Scientist: What surface does this nanobody cover on its target, the ribonuclease VapC from Alphaproteobacteria?

The target sequence is MTSVVFDASAVLALVRDEPGADKVAPHVGRAAISAVNLQEVVKELLLSGLDEPTTRELLDELRLDVRAHDVAAAYAAAALHAQTRQYGRGLGDRSCLALAMQLGVPALTADREWKKVRVKNLKLEHIR

The starting nanobody is QVQLVESGGGLVQAGGSLRLSCAASGITFRLNIFAWYRQDPGKQRALVARISPDPSQRYDDSVKGRFTISRDNAKNTVHLQMNSLKPEDTAVYYCNAKDLLLGINYWGQGTQVTVSS

In silico complex, binder last:
Amino acid sequence: MTSVVFDASAVLALVRDEPGADKVAPHVGRAAISAVNLQEVVKELLLSGLDEPTTRELLDELRLDVRAHDVAAAYAAAALHAQTRQYGRGLGDRSCLALAMQLGVPALTADREWKKVRVKNLKLEHIR
Amino acid sequence: QVQLVESGGGLVQAGGSLRLSCAASGITFRLNIFAWYRQDPGKQRALVARISPDPSQRYDDSVKGRFTISRDNAKNTVHLQMNSLKPEDTAVYYCNAKDLLLGINYWGQGTQVTVSS
Repeated sequence: MTSVVFDASAVLALVRDEPGADKVAPHVGRAAISAVNLQEVVKELLLSGLDEPTTRELLDELRLDVRAHDVAAAYAAAALHAQTRQYGRGLGDRSCLALAMQLGVPALTADREWKKVRVKNLKLEHIR
Repeated sequence: QVQLVESGGGLVQAGGSLRLSCAASGITFRLNIFAWYRQDPGKQRALVARISPDPSQRYDDSVKGRFTISRDNAKNTVHLQMNSLKPEDTAVYYCNAKDLLLGINYWGQGTQVTVSS
């Protein structure tokens, strides 16, 4: 049963043991992630020097519920634009938030710029 | 059950090199941060080097450029290559694994490194 949605920063904080990793770890096996945010995680791991097979093996251990960014997700994320445009957030951030709202669970993030975000019916949990 | 077994310690002259190895079993190797700590008599263990799964590395300033930590996911081993050794590097060196999911730290029994003048 999904308890949270991870953005990319939460996953990276966990695998790098950054401040707040201890708040991400309890959700492993019970977290969803948008495929858009998964792309960001994979990119960062490849840039850090992992090859693709090793990256897949590492992320498989996290048992992420990866959700496609389909037509419904695209419309849901676009609908957040008016409420979030003043924060300068990109496609991935809105995809994460839209998924969290769709599932009725919090979005977990290490991104401090989200501390000021106010969106109706959205829960944000900051790991640091 | 988790075991971390260090090897490669010993006596070496200043300027020499040693390669420490840590064999890990009973853990999910990919989801652990590995580190080497060292302990001088009468002092607390101090971080020497650590390596994360991605595999970013961090070093104590006193060993930067001389020591290199590495991990081999296929063999479940962690290494510390210690070059240009100094008498002040003399210590017991411990392998440490931190399980990222459980938050538990595991420790080896330590291996003595002695650097003579």

Colleague: It covers a mostly helical patch where the target's hydrophobic Leu14, Val15, Val28, Leu50 and Leu58 lie among charged Arg16, Asp17, Glu57 and Glu61. Numbering is sequential along each chain, without an antibody scheme. However plausible, the structures and binding effects here are all predictions, not measurements.

Scientist: What does R30P/R50G do to the starting design?

Colleague: Predicted binding is weaker, so the start remains the running best. The binder's Arg30 in CDR1 and Arg50 in CDR2 form salt bridges with the target's Glu57 and Asp17. Neither proline nor glycine can replace those, but the variant cannot be placed reliably, so the cause is uncertain.

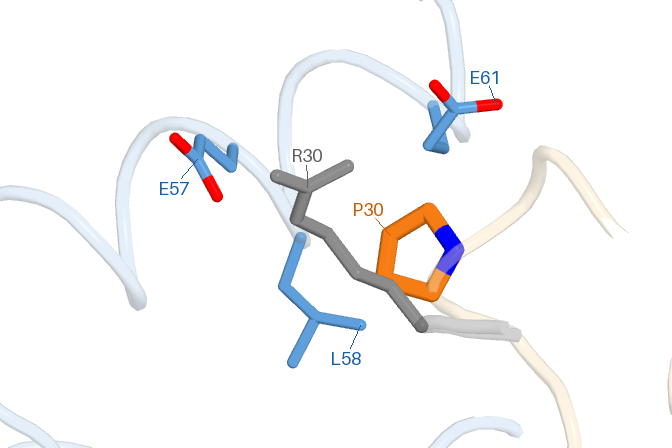
R30P near the target's Glu57, Leu58 and Glu61, with the old side chain gray, the new one orange and target residues blue. Only one of the repeated predictions is pictured each time, with dashes for its possible hydrogen bonds; the text goes by what most predictions agree on, which may be fewer bonds.

Scientist: And I33V, in CDR1?

Colleague: Predicted affinity rises, making this the running best. Both side chains rest against the target's Asp17, so the contacts don't explain the gain. Valine, one carbon smaller, may simply fit more easily.

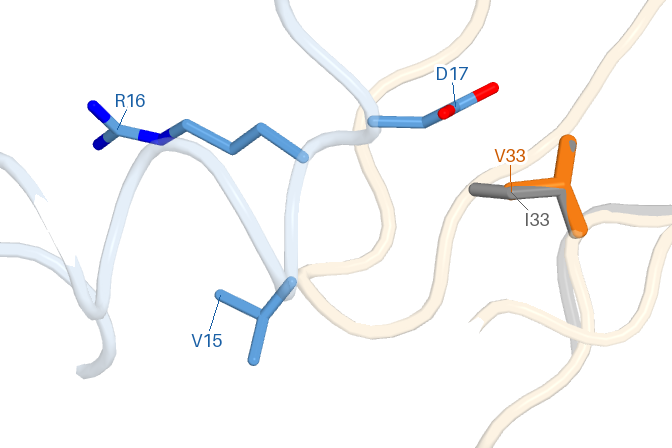
I33V beside the target's Val15, Arg16 and Asp17.

Scientist: How does T28I/D54E fare?

Colleague: It underperforms in silico and is dropped. In CDR2, the longer Glu54 keeps aspartate's salt bridge to the target's Arg16, adds contacts with Val15 and Leu45, and hydrogen-bonds to Ser48. The binder's Arg58 also bonds to the Asp17 backbone. But CDR1's Ile28 only grazes the target's Glu61, where threonine sat snugly, which may outweigh those gains.

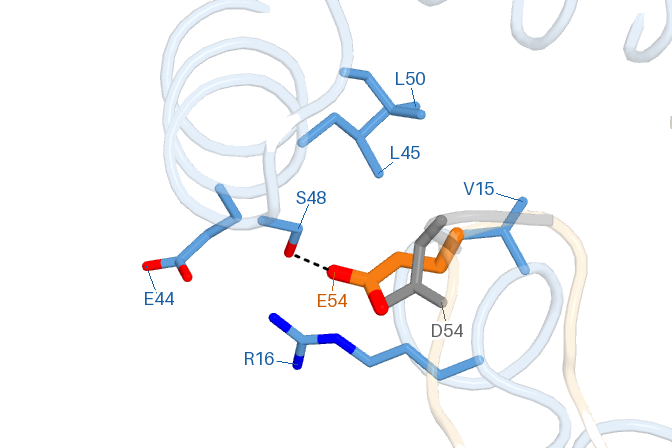
D54E near the target's Val15, Arg16, Leu45 and Ser48.

Scientist: What about S52Y/L100Y?

Colleague: Predicted affinity falls sharply, and neither edit stays. CDR2's Ser52 lies against the target's Arg16, and CDR3's Leu100 against Leu14, Val15 and Asp17. Two aromatic rings may be too bulky there, though no trustworthy structure emerges to show it.

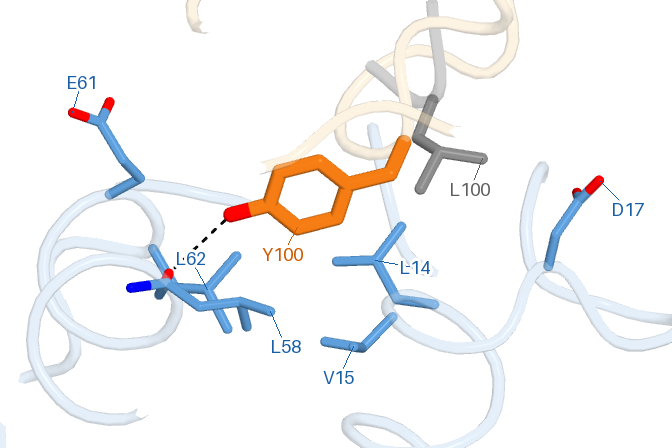
L100Y near the target's Leu14, Val15 and Asp17.

Scientist: What happens with R30I/L101S?

Colleague: Predicted binding is stronger, and both edits carry forward. The binder's Ile30 gives up the salt bridge to the target's Glu57 but still touches that residue and adds Leu58, a natural hydrophobic partner. In CDR3, Ser101 meets the target's Val28 as leucine does. The Leu58 contact could explain the gain, though the edits arrive together.

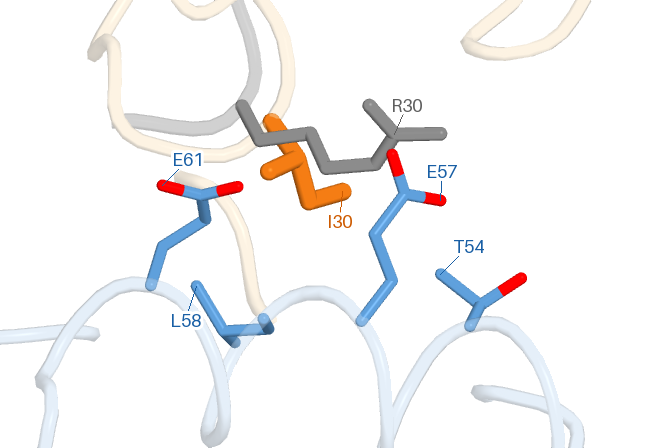
R30I beside the target's Glu57 and Leu58.

Scientist: And S52K/P53L, both in CDR2?

Colleague: That variant underperforms badly in silico and is set aside. Lys52 hydrogen-bonds to the backbone of the target's Arg16, and Leu53 keeps proline's contact with Leu58. However, the binder's Val33 loses its contact with Asp17 and Asp54 its packing against Arg16, while Lys98 settles against Asp17. Larger side chains and the loss of proline's rigidity may shift the loop.

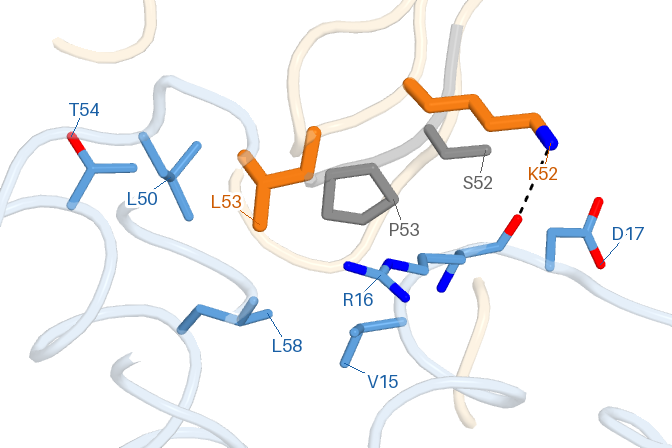
S52K/P53L near the target's Arg16, Asp17 and Leu58.

Scientist: What comes of K98R/S101I, in CDR3?

Colleague: Predicted affinity increases, giving a new running best. The partners are unchanged: Arg98 takes over the salt bridge to the target's Asp17, and Ile101 still meets Val28. Arginine may pair better with a carboxylate, or isoleucine cover valine better, but the contacts cannot say.

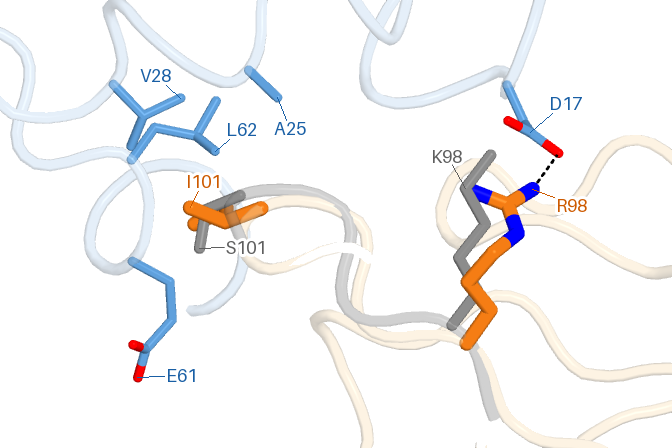
K98R/S101I with the target's Asp17 and Val28.

Scientist: How about D54E/L100I?

Colleague: It outperforms the running best in silico and replaces it. The binder's Glu54 keeps the bridge to the target's Arg16, again reaches Leu45 and hydrogen-bonds to Ser48. Its backbone now bonds to that of Val15, as does the binder's Ser52. Ile100 retains the target's Leu14 and Val15 but leaves Asp17. This network plausibly helps, although D54E also appears in a weaker variant, so the accompanying edit or background seems to matter.

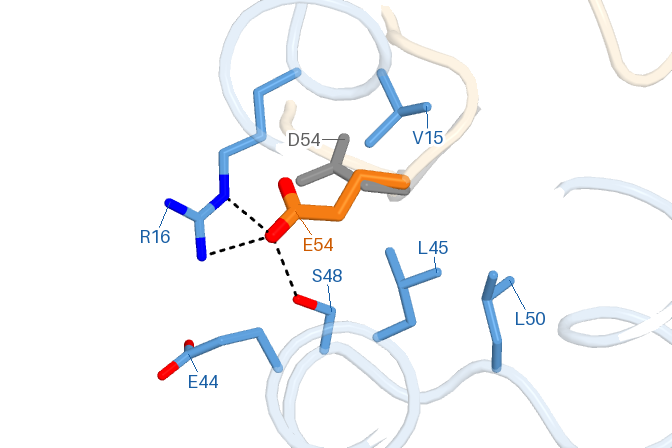
D54E with the target's Val15, Arg16, Leu45 and Ser48.

Scientist: What does L31Q/R98D do?

Colleague: Predicted binding is much weaker, so both edits are discarded. CDR1's Gln31 only brushes the target's Glu61, which leucine leans on. Asp98 loses the salt bridge to the target's Asp17 and may repel it. The binder's Arg58 picks up Asp17, and Ile101 reaches the target's Glu61 and Leu62, apparently without compensating.

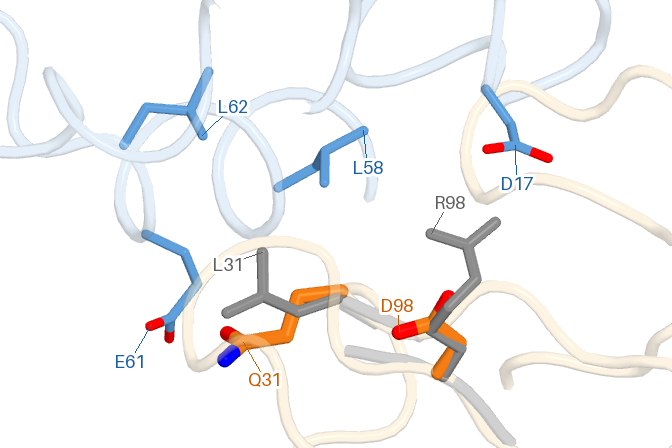
L31Q/R98D near the target's Asp17 and Glu61.

Scientist: And P55G/I101R?

Colleague: Predicted affinity is about the same, and the running best stands. In CDR2, glycine gives up proline's contact with the target's Leu50, while Arg101 still lies against Val28, presumably through its aliphatic stretch. Both positions seem tolerant, unless the effects cancel.

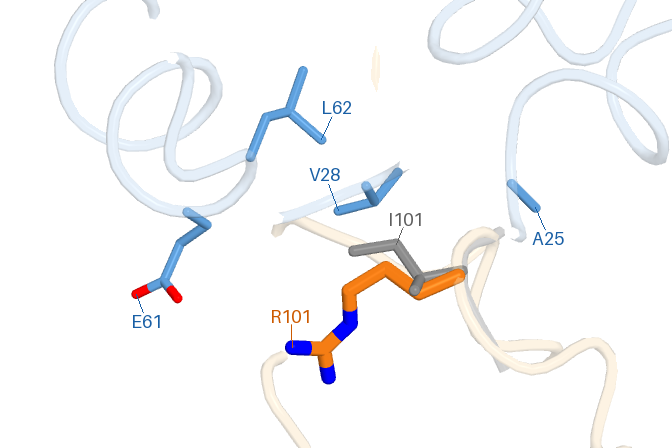
I101R near the target's Ala25 and Val28.

Scientist: What about I30K alone?

Colleague: Predicted affinity decreases, so isoleucine stays. The binder's Lys30 touches the target's Glu57 without forming a salt bridge, and loses Leu58. As a lone edit, it suggests that hydrophobic contact serves this position better than positive charge.

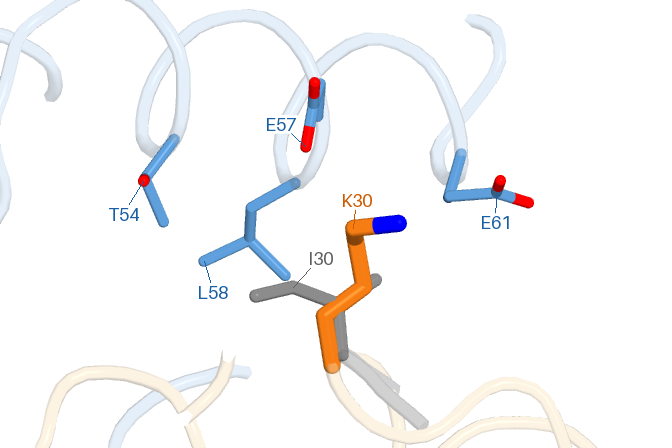
I30K beside the target's Glu57 and Leu58.

Scientist: How does E54W/I100V do?

Colleague: It underperforms by a wide margin in silico and is not kept. Tryptophan lacks the charge that pairs the binder's Glu54 with the target's Arg16, and valine offers less surface than isoleucine to Leu14 and Val15. The modelled placement is too uncertain to confirm either reason.

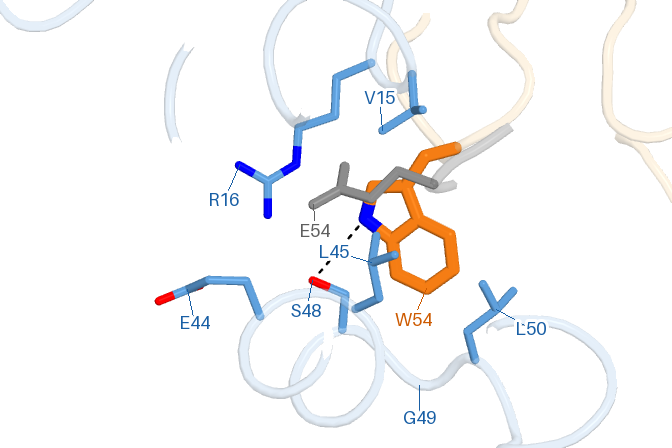
E54W near the target's Val15, Arg16, Leu45 and Ser48.

Scientist: And V33H/I100W?

Colleague: Predicted affinity falls steeply, leaving the running best in place. His33 keeps the contact with the target's Asp17 and bonds to the Val15 backbone, while Trp100 extends beyond Leu14 and Val15 to Leu58 and Leu62. Yet the binder's Ser52 and Glu54 lose their hydrogen bonds to Val15, and Thr28 leaves the target's Glu61. The added bulk probably displaces neighboring loops.

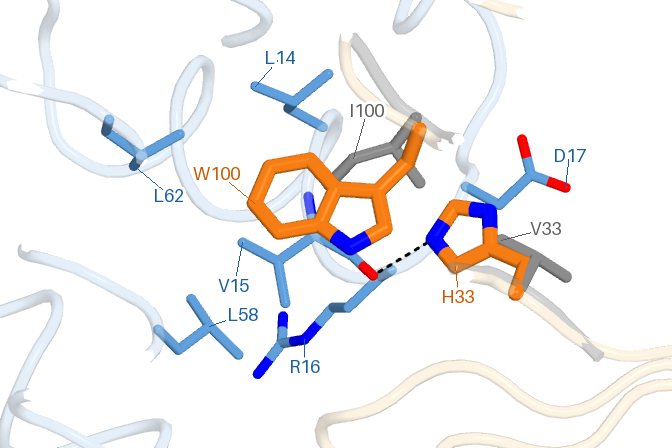
V33H/I100W among the target's Leu14, Val15, Asp17, Leu58 and Leu62.

Scientist: What is the result for P55G/R98N?

Colleague: Predicted binding is essentially unchanged, and the edits are not adopted. Gly55 again lets go of the target's Leu50, and Asn98 drops the bridge to Asp17. That bridge therefore looks dispensable, hinting that the L31Q/R98D penalty comes from the negative charge or from Gln31.

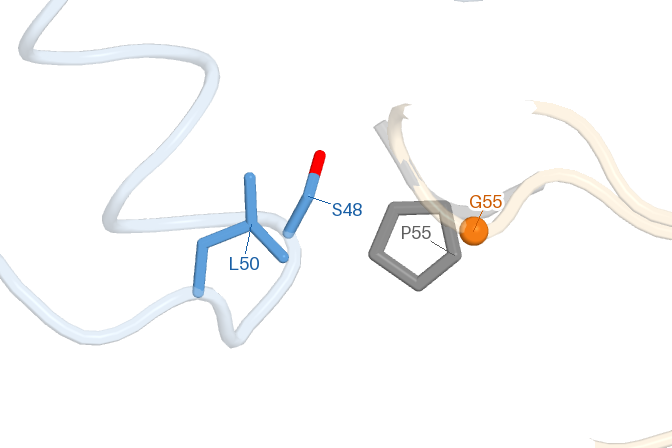
P55G near the target's Ser48 and Leu50.

Scientist: What about I30R/S56N?

Colleague: Predicted affinity decreases greatly, so neither is retained. Arg30 bridges to the target's Glu57 and Glu61 but loses Leu58. CDR2's Asn56, like serine, hardly reaches the target's Arg16, and the binder's Ser52 switches its hydrogen bond from the backbone of Val15 to that of Arg16. Exposed salt bridges may poorly replace hydrophobic contact, though S56N could share the blame.

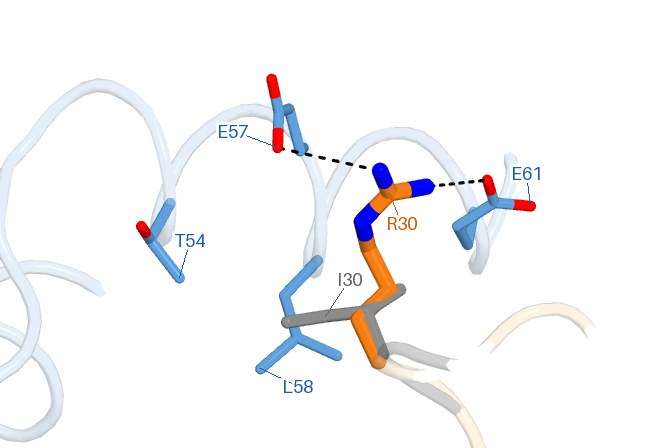
I30R with the target's Glu57, Leu58 and Glu61.

Scientist: And R50L/S52D?

Colleague: Predicted binding is far weaker, and the variant is dropped. Leucine at binder position 50 loses the bridge to the target's Asp17. Asp52 still touches Arg16 but, as a carboxylate, cannot donate serine's hydrogen bond to the Val15 backbone. The binder's Glu54 and Ile100 also lose Val15, although Pro53 gains it, suggesting that the network unravels.

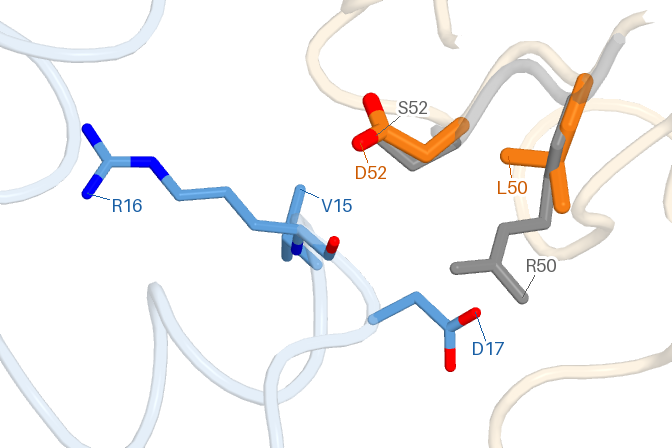
R50L/S52D near the target's Val15, Arg16 and Asp17.

Scientist: Which design is best overall?

Colleague: The one carrying R30I/I33V/D54E/K98R/L100I/L101I. Its predicted binding is far stronger than the start's, with a confidently modelled interface.

Its sequence is QVQLVESGGGLVQAGGSLRLSCAASGITFILNVFAWYRQDPGKQRALVARISPEPSQRYDDSVKGRFTISRDNAKNTVHLQMNSLKPEDTAVYYCNARDIILGINYWGQGTQVTVSS

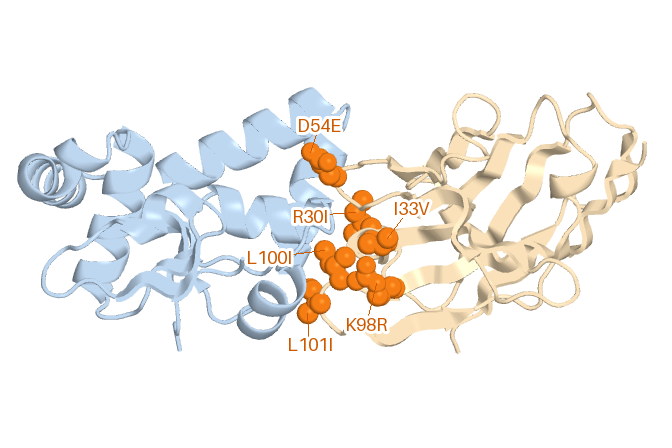
The whole final complex, with the target pale blue, the binder pale orange and side chains that differ from the start as orange spheres.

Scientist: So what does this target want from a binder?

Colleague: The predictions favor compact side chains around the target's Leu14 to Asp17. On the binder, that means Val33 against Asp17, Ile100 against Leu14 and Val15, and a small hydrogen-bond donor, Ser52, at the Val15 backbone. They also favor Glu54 reaching the target's Arg16 and Ser48, and Arg50 pairing with Asp17. Along the target's Glu57 to Glu61 helix, they prefer hydrophobic Ile30 and Pro53 against Leu58, with Thr28 and Leu31 against Glu61.

Binder positions 55 and 101 look flexible in what they accept, and 98 tolerates a neutral residue. The predictions argue against positive charge at 30, negative charge at 52 or 98, and bulky side chains at 33, 52, 54 or 100, though most of that evidence comes from paired edits. Extra contacts seem of little use when they disturb the hydrogen bonds to the target's Val15.